A loop phenylalanine stood out in the binding site of the target, an A-adding tRNA nucleotidyltransferase from Clostridiaceae. The site also included hydrophobic strand residues and a helix bearing tyrosine and arginine.

Target sequence, possibly a single domain of the enzyme: MVIRDIMIKDILKVRDNATLKDALKIMTSDTVNSAPVVNDKDELVGIVVKADIYRFLIEEGHYDSYPVEAVMTKNVISVNASNDIVEVGKILRDNNIFAVPVVEDSKAIGIVTLEEVLDYFLEK

Starting design, a 66-residue minibinder: RRPVRRLLSGPNQYRRYTLEELAEAEELIDELEAEHDDDVEFWFWDGDNLIVIFENGSHASARRRR

Computed backbone of the complex, before any changes:
Amino acid sequence: MVIRDIMIKDILKVRDNATLKDALKIMTSDTVNSAPVVNDKDELVGIVVKADIYRFLIEEGHYDSYPVEAVMTKNVISVNASNDIVEVGKILRDNNIFAVPVVEDSKAIGIVTLEEVLDYFLEK
Amino acid sequence: RRPVRRLLSGPNQYRRYTLEELAEAEELIDELEAEHDDDVEFWFWDGDNLIVIFENGSHASARRRR
Repeated sequence: MVIRDIMIKDILKVRDNATLKDALKIMTSDTVNSAPVVNDKDELVGIVVKADIYRFLIEEGHYDSYPVEAVMTKNVISVNASNDIVEVGKILRDNNIFAVPVVEDSKAIGIVTLEEVLDYFLEK
Repeated sequence: RRPVRRLLSGPNQYRRYTLEELAEAEELIDELEAEHDDDVEFWFWDGDNLIVIFENGSHASARRRR
């Protein structure tokens, strides 16, 4: 079984040059706590996390007009749509992360969380 | 307010929280909501400080107790 079969599709993606204000608004509206960040070529360049945006903004001198690039995680751990589910479960565990973007042709095409991995094993 | 089992997944974080971190956050959130008479909309750990964002847009923090 491969990640393509269990991943969440139609995910929110955020541009690297979007403002933190706009990113918070859309992430709150779409009820997501993290989103892949893409560049003008639609390539995955990072992950933005709501907690990191708030952490940045509660400090004095930090403004919500700053770009997402200022707070995003740039060293992105990602997986391929054809990866094995157990392999991805180990990546999530070994890196102590809840979710990873799924990439195909340099683009973020989905996301998989610990919940998708767990649900697969509980339902199989 | 929120079922304890829903806190196990770390609802506001890309990185996972331990069960101890989740349990302590629940306790501190209850105290901060009571103190500020407002509901917490979002929360996260920042080192030893729990940061909360209230529905009115203000924020507060509490230090980890252990």

All structures and changes in binding were computed, and none was measured experimentally.

The starting binder used two surfaces. A loop carrying Tyr14 and Arg16 lay against the target's Ile97 and Phe98, while strands carrying Phe42, Phe44, Asp46, Ile51, Ile53 and His59 faced the target helix from Lys50 to Ile58. All substitutions were made in the binder, each round building on the best design so far, the current lead.

Round 1 changed Pro11 to Gly, Gln13 to Met and Arg16 to Asn, and predicted binding improved. Gln13 had only grazed the target's Phe98, whereas Met13 settled among target residues including Pro36, Ile47, Ala99 and Pro101 and formed backbone hydrogen bonds with Ser34, Phe98 and Ala99. Gly11 kept the backbone bond to the target's Asn33, but Asn16 gave up the arginine's packing and its bonds to the target's Asn96. A flexible, nonpolar methionine in a hydrophobic patch probably outweighed that loss, although its effect was not isolated. All three substitutions were carried forward in the current lead.

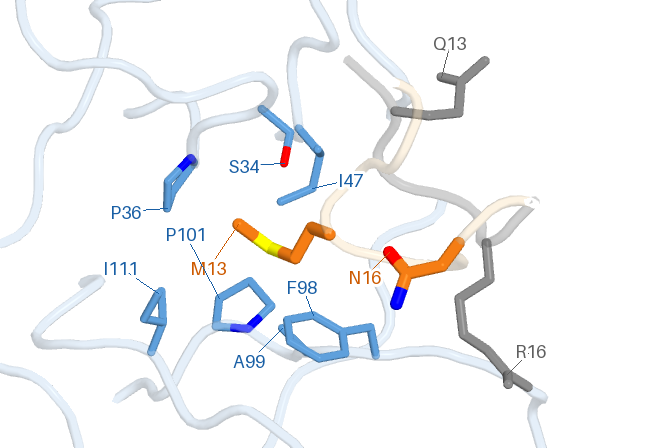
Gln13 to Met and Arg16 to Asn near target Ile47, Phe98 and Ala99, with the old binder laid onto the new pose (old side chains gray, new ones orange, target residues blue). Here and below, any dashes link polar atoms that lie close in one sampled model; the text goes by what most predictions agree on, which may be fewer bonds.

Round 2 changed Tyr14 to Leu, Arg15 to Trp, Phe42 to Leu and Ile51 to Trp. Predicted binding was greatly reduced. Tyr14 had rested on the target's Ile47 and Ile97, and Phe42 on its Lys50, Ala51 and Tyr54. Leucine may have covered these surfaces less well than a ring, but the variant could not be placed reliably, leaving its contacts unknown.

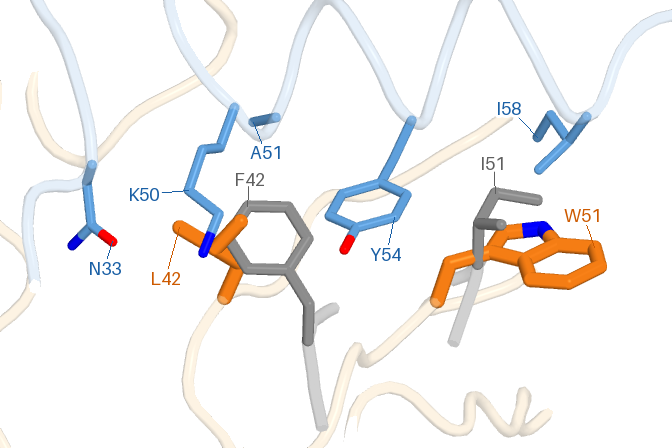
Phe42 to Leu and Ile51 to Trp beside target Lys50, Tyr54 and Ile58.

In round 3, Asn12 to Asp, Asn16 to Arg and Asp46 to Glu had a negative predicted effect. Arg16 gained packing against the target's Phe98, but Asp12 drew away from its Val49, and Met13 lost the bond to its Ser34. Glu46 retained the salt bridge to the target's Arg55 without the accompanying packing, suggesting that side-chain length mattered as well as charge.

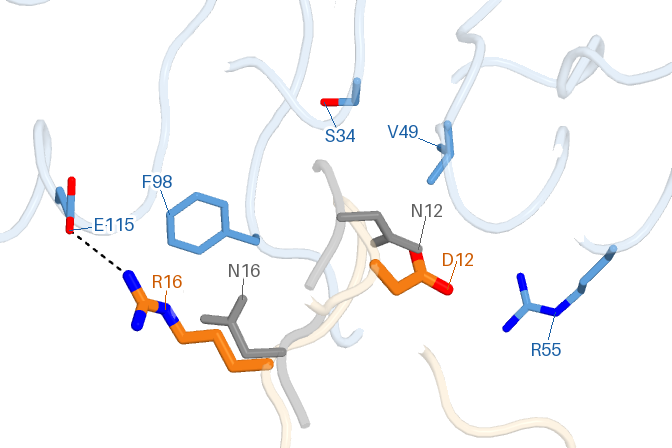
Asn12 to Asp and Asn16 to Arg with target Val49, Phe98 and Glu115.

Round 4 combined Leu8 to Thr, Tyr14 to Val and Phe44 to Val, which sharply reduced predicted binding. No dependable complex emerged. Phe44 had lain across the target's Ala51, Tyr54 and Arg55, so trading both it and Tyr14 for a short, branched valine plausibly removed packing from both binding surfaces.

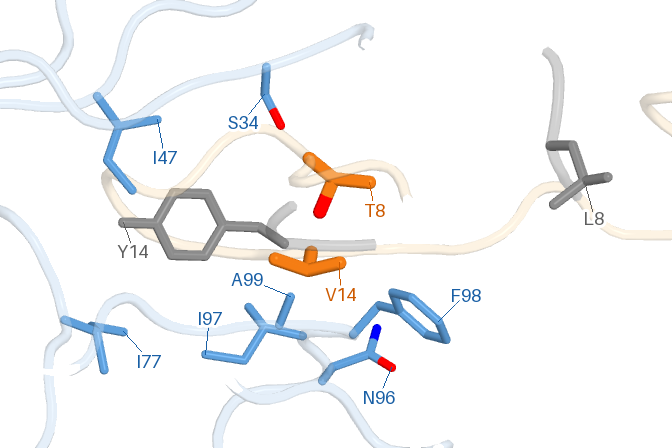
Tyr14 to Val and Leu8 to Thr with target Ile47, Ile97 and Phe98.

Round 5 introduced Leu8 to Phe, Ser9 to Asn, Phe42 to Tyr and Ile53 to Val, and predicted binding was reduced. Tyr42 preserved the phenylalanine's contacts and also reached the target's Asn33, while Val53 still met its Tyr54. Binder positions 8 and 9, however, lost their backbone hydrogen bonds to Asn33, a possible source of the decline.

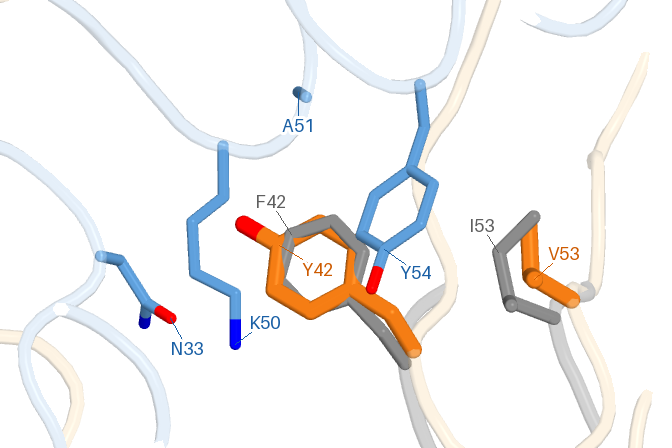
Phe42 to Tyr and Ile53 to Val beside target Asn33, Lys50, Ala51 and Tyr54.

Round 6 changed Leu8 to Ile, Ser9 to Ala, Met13 to Arg and Asp46 to Gly. The predicted effect was strongly negative, and the binder's placement became uncertain. Arginine would bring a charge into the largely nonpolar patch occupied by Met13, while glycine could not form a salt bridge with the target's Arg55. Either might have been costly.

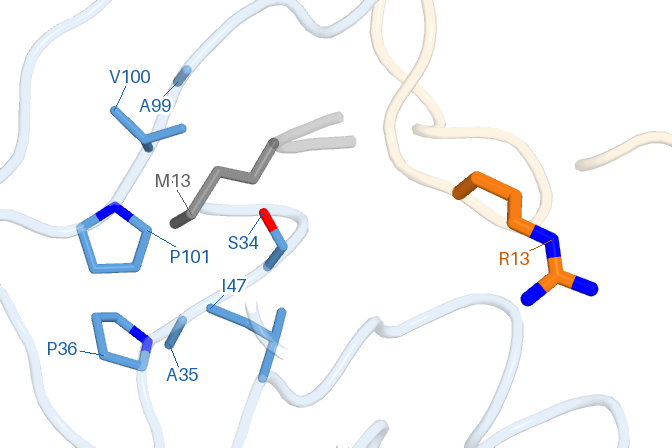
Met13 to Arg near target Pro36, Ile47 and Ala99, with the variant laid onto the earlier design's pose.

In round 7, Met13 to Tyr, Tyr14 to Leu, Phe42 to Met and His59 to Val greatly reduced predicted binding. With no trustworthy arrangement to inspect, only the old contacts offered clues. A rigid tyrosine may not have fitted where methionine could bend, and valine may have fallen short of the target's Ile58, which His59 had touched.

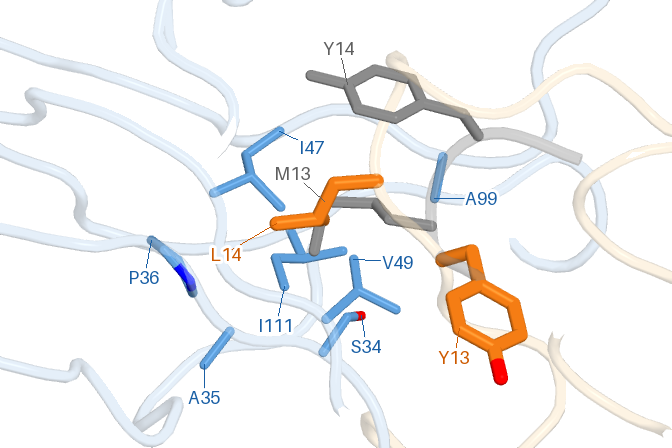
Met13 to Tyr and Tyr14 to Leu with target Ile47, Val49 and Ala99.

Round 8 tested Met13 to Trp, Asn16 to Met, Phe42 to Met and His59 to Phe, with a strongly negative predicted effect. Although every new side chain was hydrophobic, the binder found no well-defined position. Tryptophan was perhaps too bulky for the space by the target's Ile47 and Ala99, and Met42 lacked the ring that had met its Tyr54.

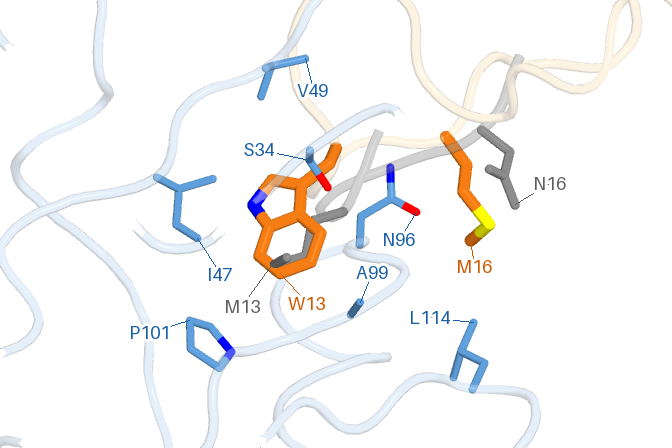
Met13 to Trp and Asn16 to Met with target Ile47, Asn96, Ala99 and Leu114.

Round 9 changed Tyr14 to Phe, Phe44 to Tyr and Asp46 to Asn. Predicted binding was sharply reduced, and no reliable complex was obtained. Shapes changed little, but binder position 14 lost a hydroxyl, position 44 gained one beside the target helix, and position 46 lost the charge that paired with the target's Arg55. The interface thus appeared sensitive to polar groups as well as size.

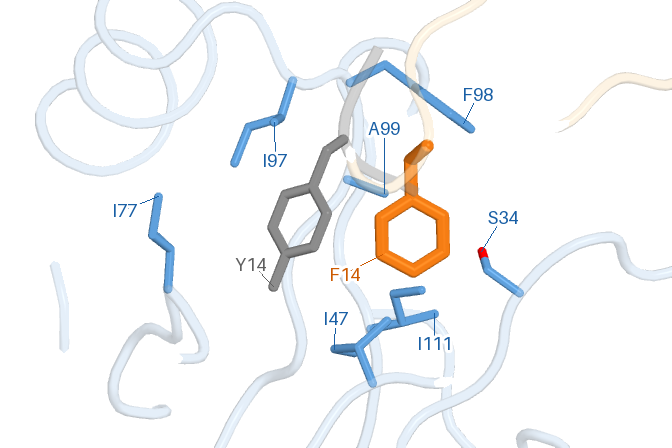
Tyr14 to Phe beside target Ile47, Ile97 and Phe98.

Round 10 brought Glu41 to Val, Phe44 to Asp, Asp46 to Tyr and His59 to Lys, and the predicted effect was strongly negative. The binding geometry was unresolved. Phe44's ring and Asp46's carboxylate had both engaged the target's Arg55, and reversing their order, with the acid at 44 and the ring at 46, seemed unable to replace that arrangement.

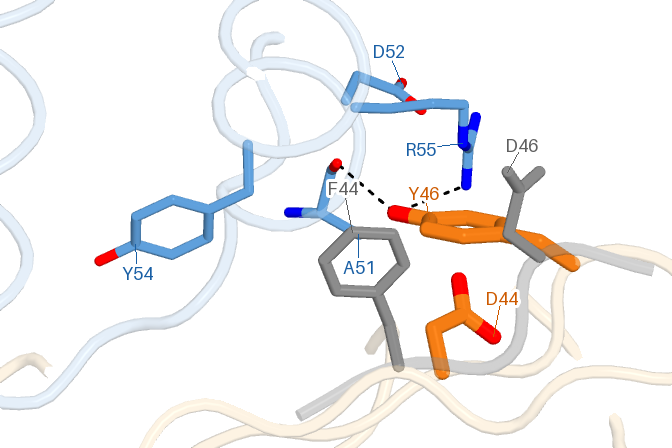
Phe44 to Asp and Asp46 to Tyr with target Ala51, Asp52, Tyr54 and Arg55.

In round 11, Tyr14 to Met, Asn16 to Leu, Phe44 to Asp and His59 to Met reduced predicted binding substantially. The new contacts could not be established. Aspartate is small and costly to remove from water, so it probably made a poor replacement for a ring against the target's Ala51 and Tyr54. Losing Tyr14 may have compounded the effect.

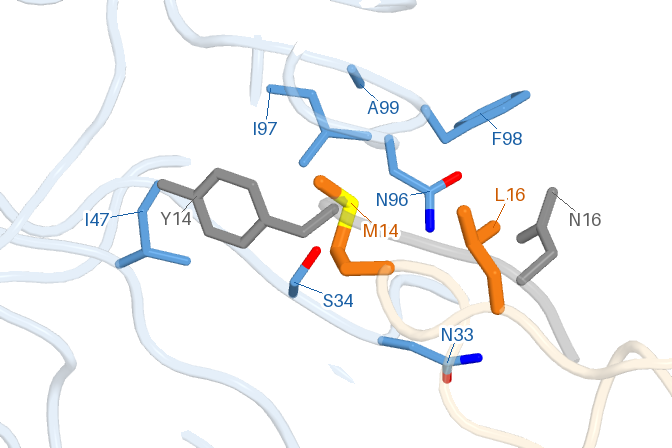
Tyr14 to Met and Asn16 to Leu near target Ile47, Ile97 and Phe98, with the variant laid onto the earlier design's pose.

Round 12 changed Gly11 to Pro, Met13 to Gln, Tyr14 to Phe and Phe42 to Leu. Predicted binding was greatly reduced, with no convincing placement. Glutamine presumably surrendered the packing of Met13. However, Pro11 and Gln13 had been compatible with an interface in the starting design, so the changes at 14 and 42, or the absence of Arg16, may also have contributed.

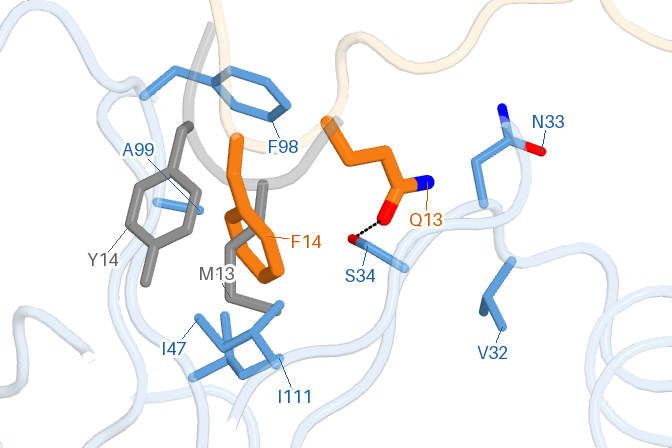
Met13 to Gln and Tyr14 to Phe with target Ser34, Ile47, Phe98 and Ala99.

Round 13 combined Tyr14 to Ala, Glu41 to Phe, Phe42 to Ser and Asp46 to Leu, for a large negative predicted effect. The modelled complex was too uncertain to interpret. Alanine and serine would leave much of the target's Ile47, Ile97 and Tyr54 surface without its former partners, and leucine offered no charge to its Arg55.

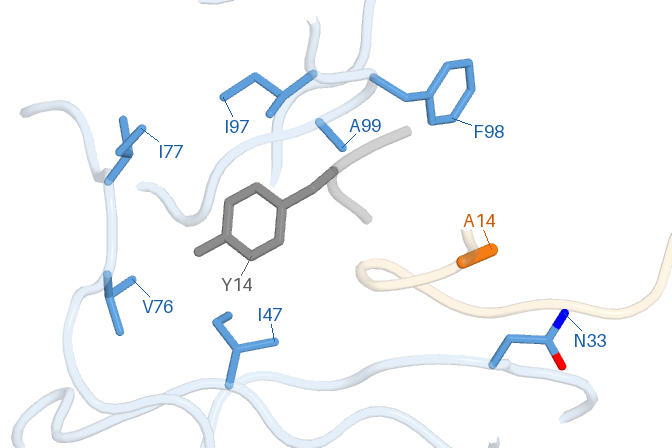
Tyr14 to Ala near target Ile47, Ile97 and Phe98, with the variant laid onto the earlier design's pose.

In round 14, Phe44 to Trp, Trp45 to Gln and His59 to Ile sharply reduced predicted binding. The binder could not be positioned with confidence even though its loop sequence was untouched. Trp45 had only brushed the target's Arg55, so crowding by the larger ring at 44 or altered packing on the target's Ile58 seemed plausible, as did an effect on the binder's own fold.

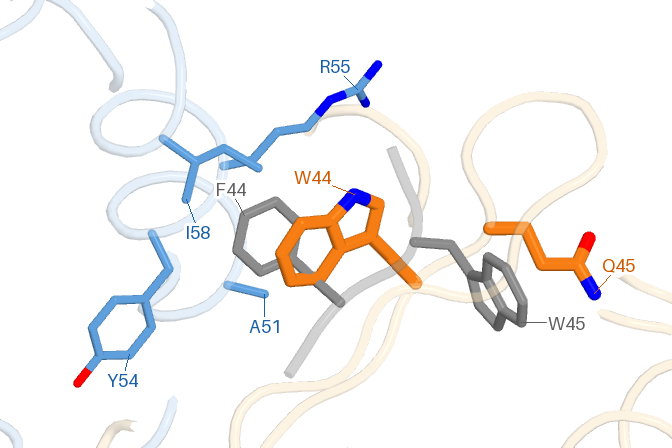
Phe44 to Trp and Trp45 to Gln beside target Ala51, Tyr54, Arg55 and Ile58.

Round 15 tested Gly10 to Ser, Met13 to Ile, Phe44 to Met and Ile53 to Thr. The predicted effect was strongly negative, and no clear binding mode remained. Isoleucine branches near the backbone and may have lacked the reach of Met13, while Met44 and Thr53 would offer the target's Tyr54 less nonpolar surface.

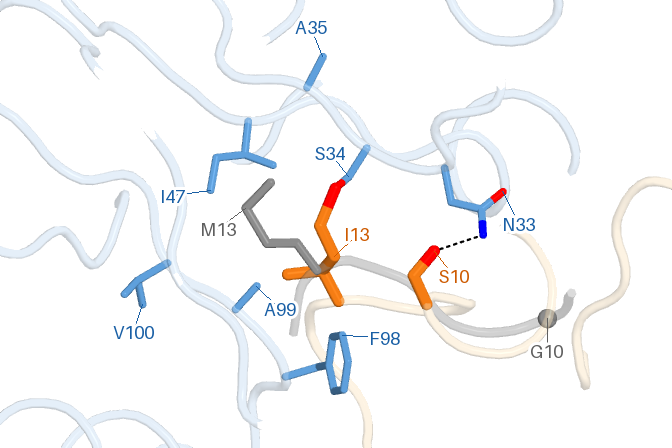
Met13 to Ile and Gly10 to Ser with target Asn33, Ser34, Ile47 and Ala99.

Round 16 changed Val4 to Arg, Asn12 to Asp, Asn16 to Arg and Glu41 to Val. Predicted binding was greatly improved. Where Asn16 had only skimmed the target's Phe98, Arg16 lay against the ring and formed a salt bridge with the target's Glu115, using both its long chain and its charge. Asp12 contacted the target's Asn33 as well as Val49. Tyr14 also reached Val49, although its backbone bond to Phe98 was lost, as was that from binder Leu8 to Asn33.

Asp12 and Arg16 had also appeared in round 3, without the Glu115 bridge, so their value seemed to depend on context. This variant kept Asp46 and added Arg4 and Val41. Neither addition made a stable target contact, and the contacts did not explain their role. All four substitutions were carried into the current lead.

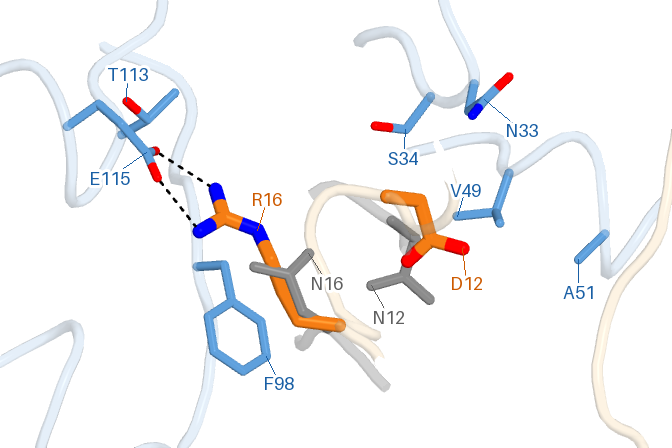
Asn12 to Asp and Asn16 to Arg with target Asn33, Val49, Phe98 and Glu115.

In round 17, Asp12 to Asn, Tyr14 to Phe, Asp37 to Gly and Phe42 to Gln greatly reduced predicted binding. No credible complex resulted. Tyr14 had contacted the target's Ile47, Val49, Thr73 and Ile97, where its hydroxyl may have mattered, and polar glutamine probably suited the target helix less well than Phe42. Asp37 had made no consistent target contact.

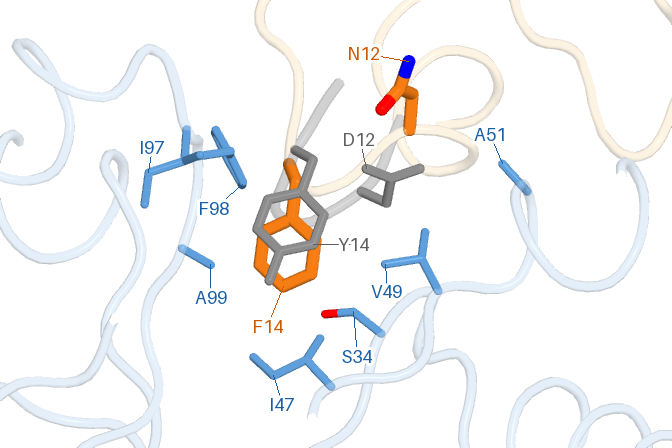
Tyr14 to Phe and Asp12 to Asn with target Ile47, Val49 and Ile97.

The best design was that of round 16, with a confidently modelled interface and predicted binding greatly improved over the start. Its net substitutions were Val4 to Arg, Pro11 to Gly, Asn12 to Asp, Gln13 to Met and Glu41 to Val, with the original Arg16 restored.

Final sequence: RRPRRRLLSGGDMYRRYTLEELAEAEELIDELEAEHDDDVVFWFWDGDNLIVIFENGSHASARRRR

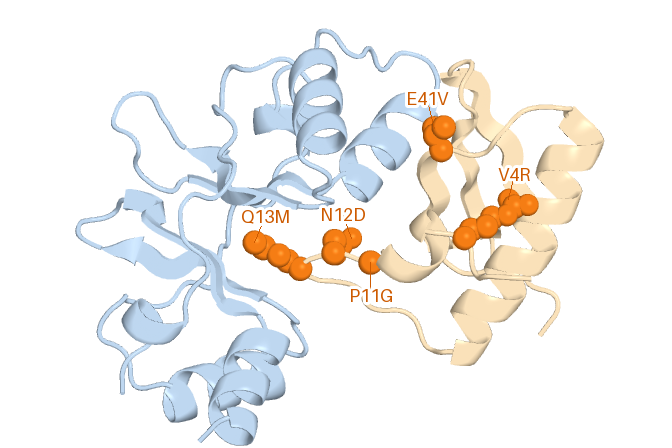
The whole final complex, with the target pale blue, the binder pale orange and side chains that differ from the start as orange spheres.

The predictions favored a binder that engaged both parts of the site, although every preference was inferred from grouped substitutions. In the binder loop, they favored a slender, nonpolar methionine at 13 against the target's Ile47, Ala99 and Ile111, with its backbone bonded to Phe98 and Ala99. Tyrosine at 14 covered the neighboring hydrophobic surface, and arginine at 16 did best when it reached both Phe98 and Glu115 of the target. Binder Ser9, Gly11 and Asp12 gathered around the target's Asn33.

On the binder strands, the predictions favored phenylalanines at 42 and 44 over the target's Ala51 and Tyr54, and a short acidic side chain at 46 for its Arg55, supported by binder Ile51, Ile53 and His59. They disfavored designs with charged, aromatic or branched residues at 13, smaller side chains at 42, or any of the tested replacements for Tyr14, Phe44 and Asp46, including close chemical relatives.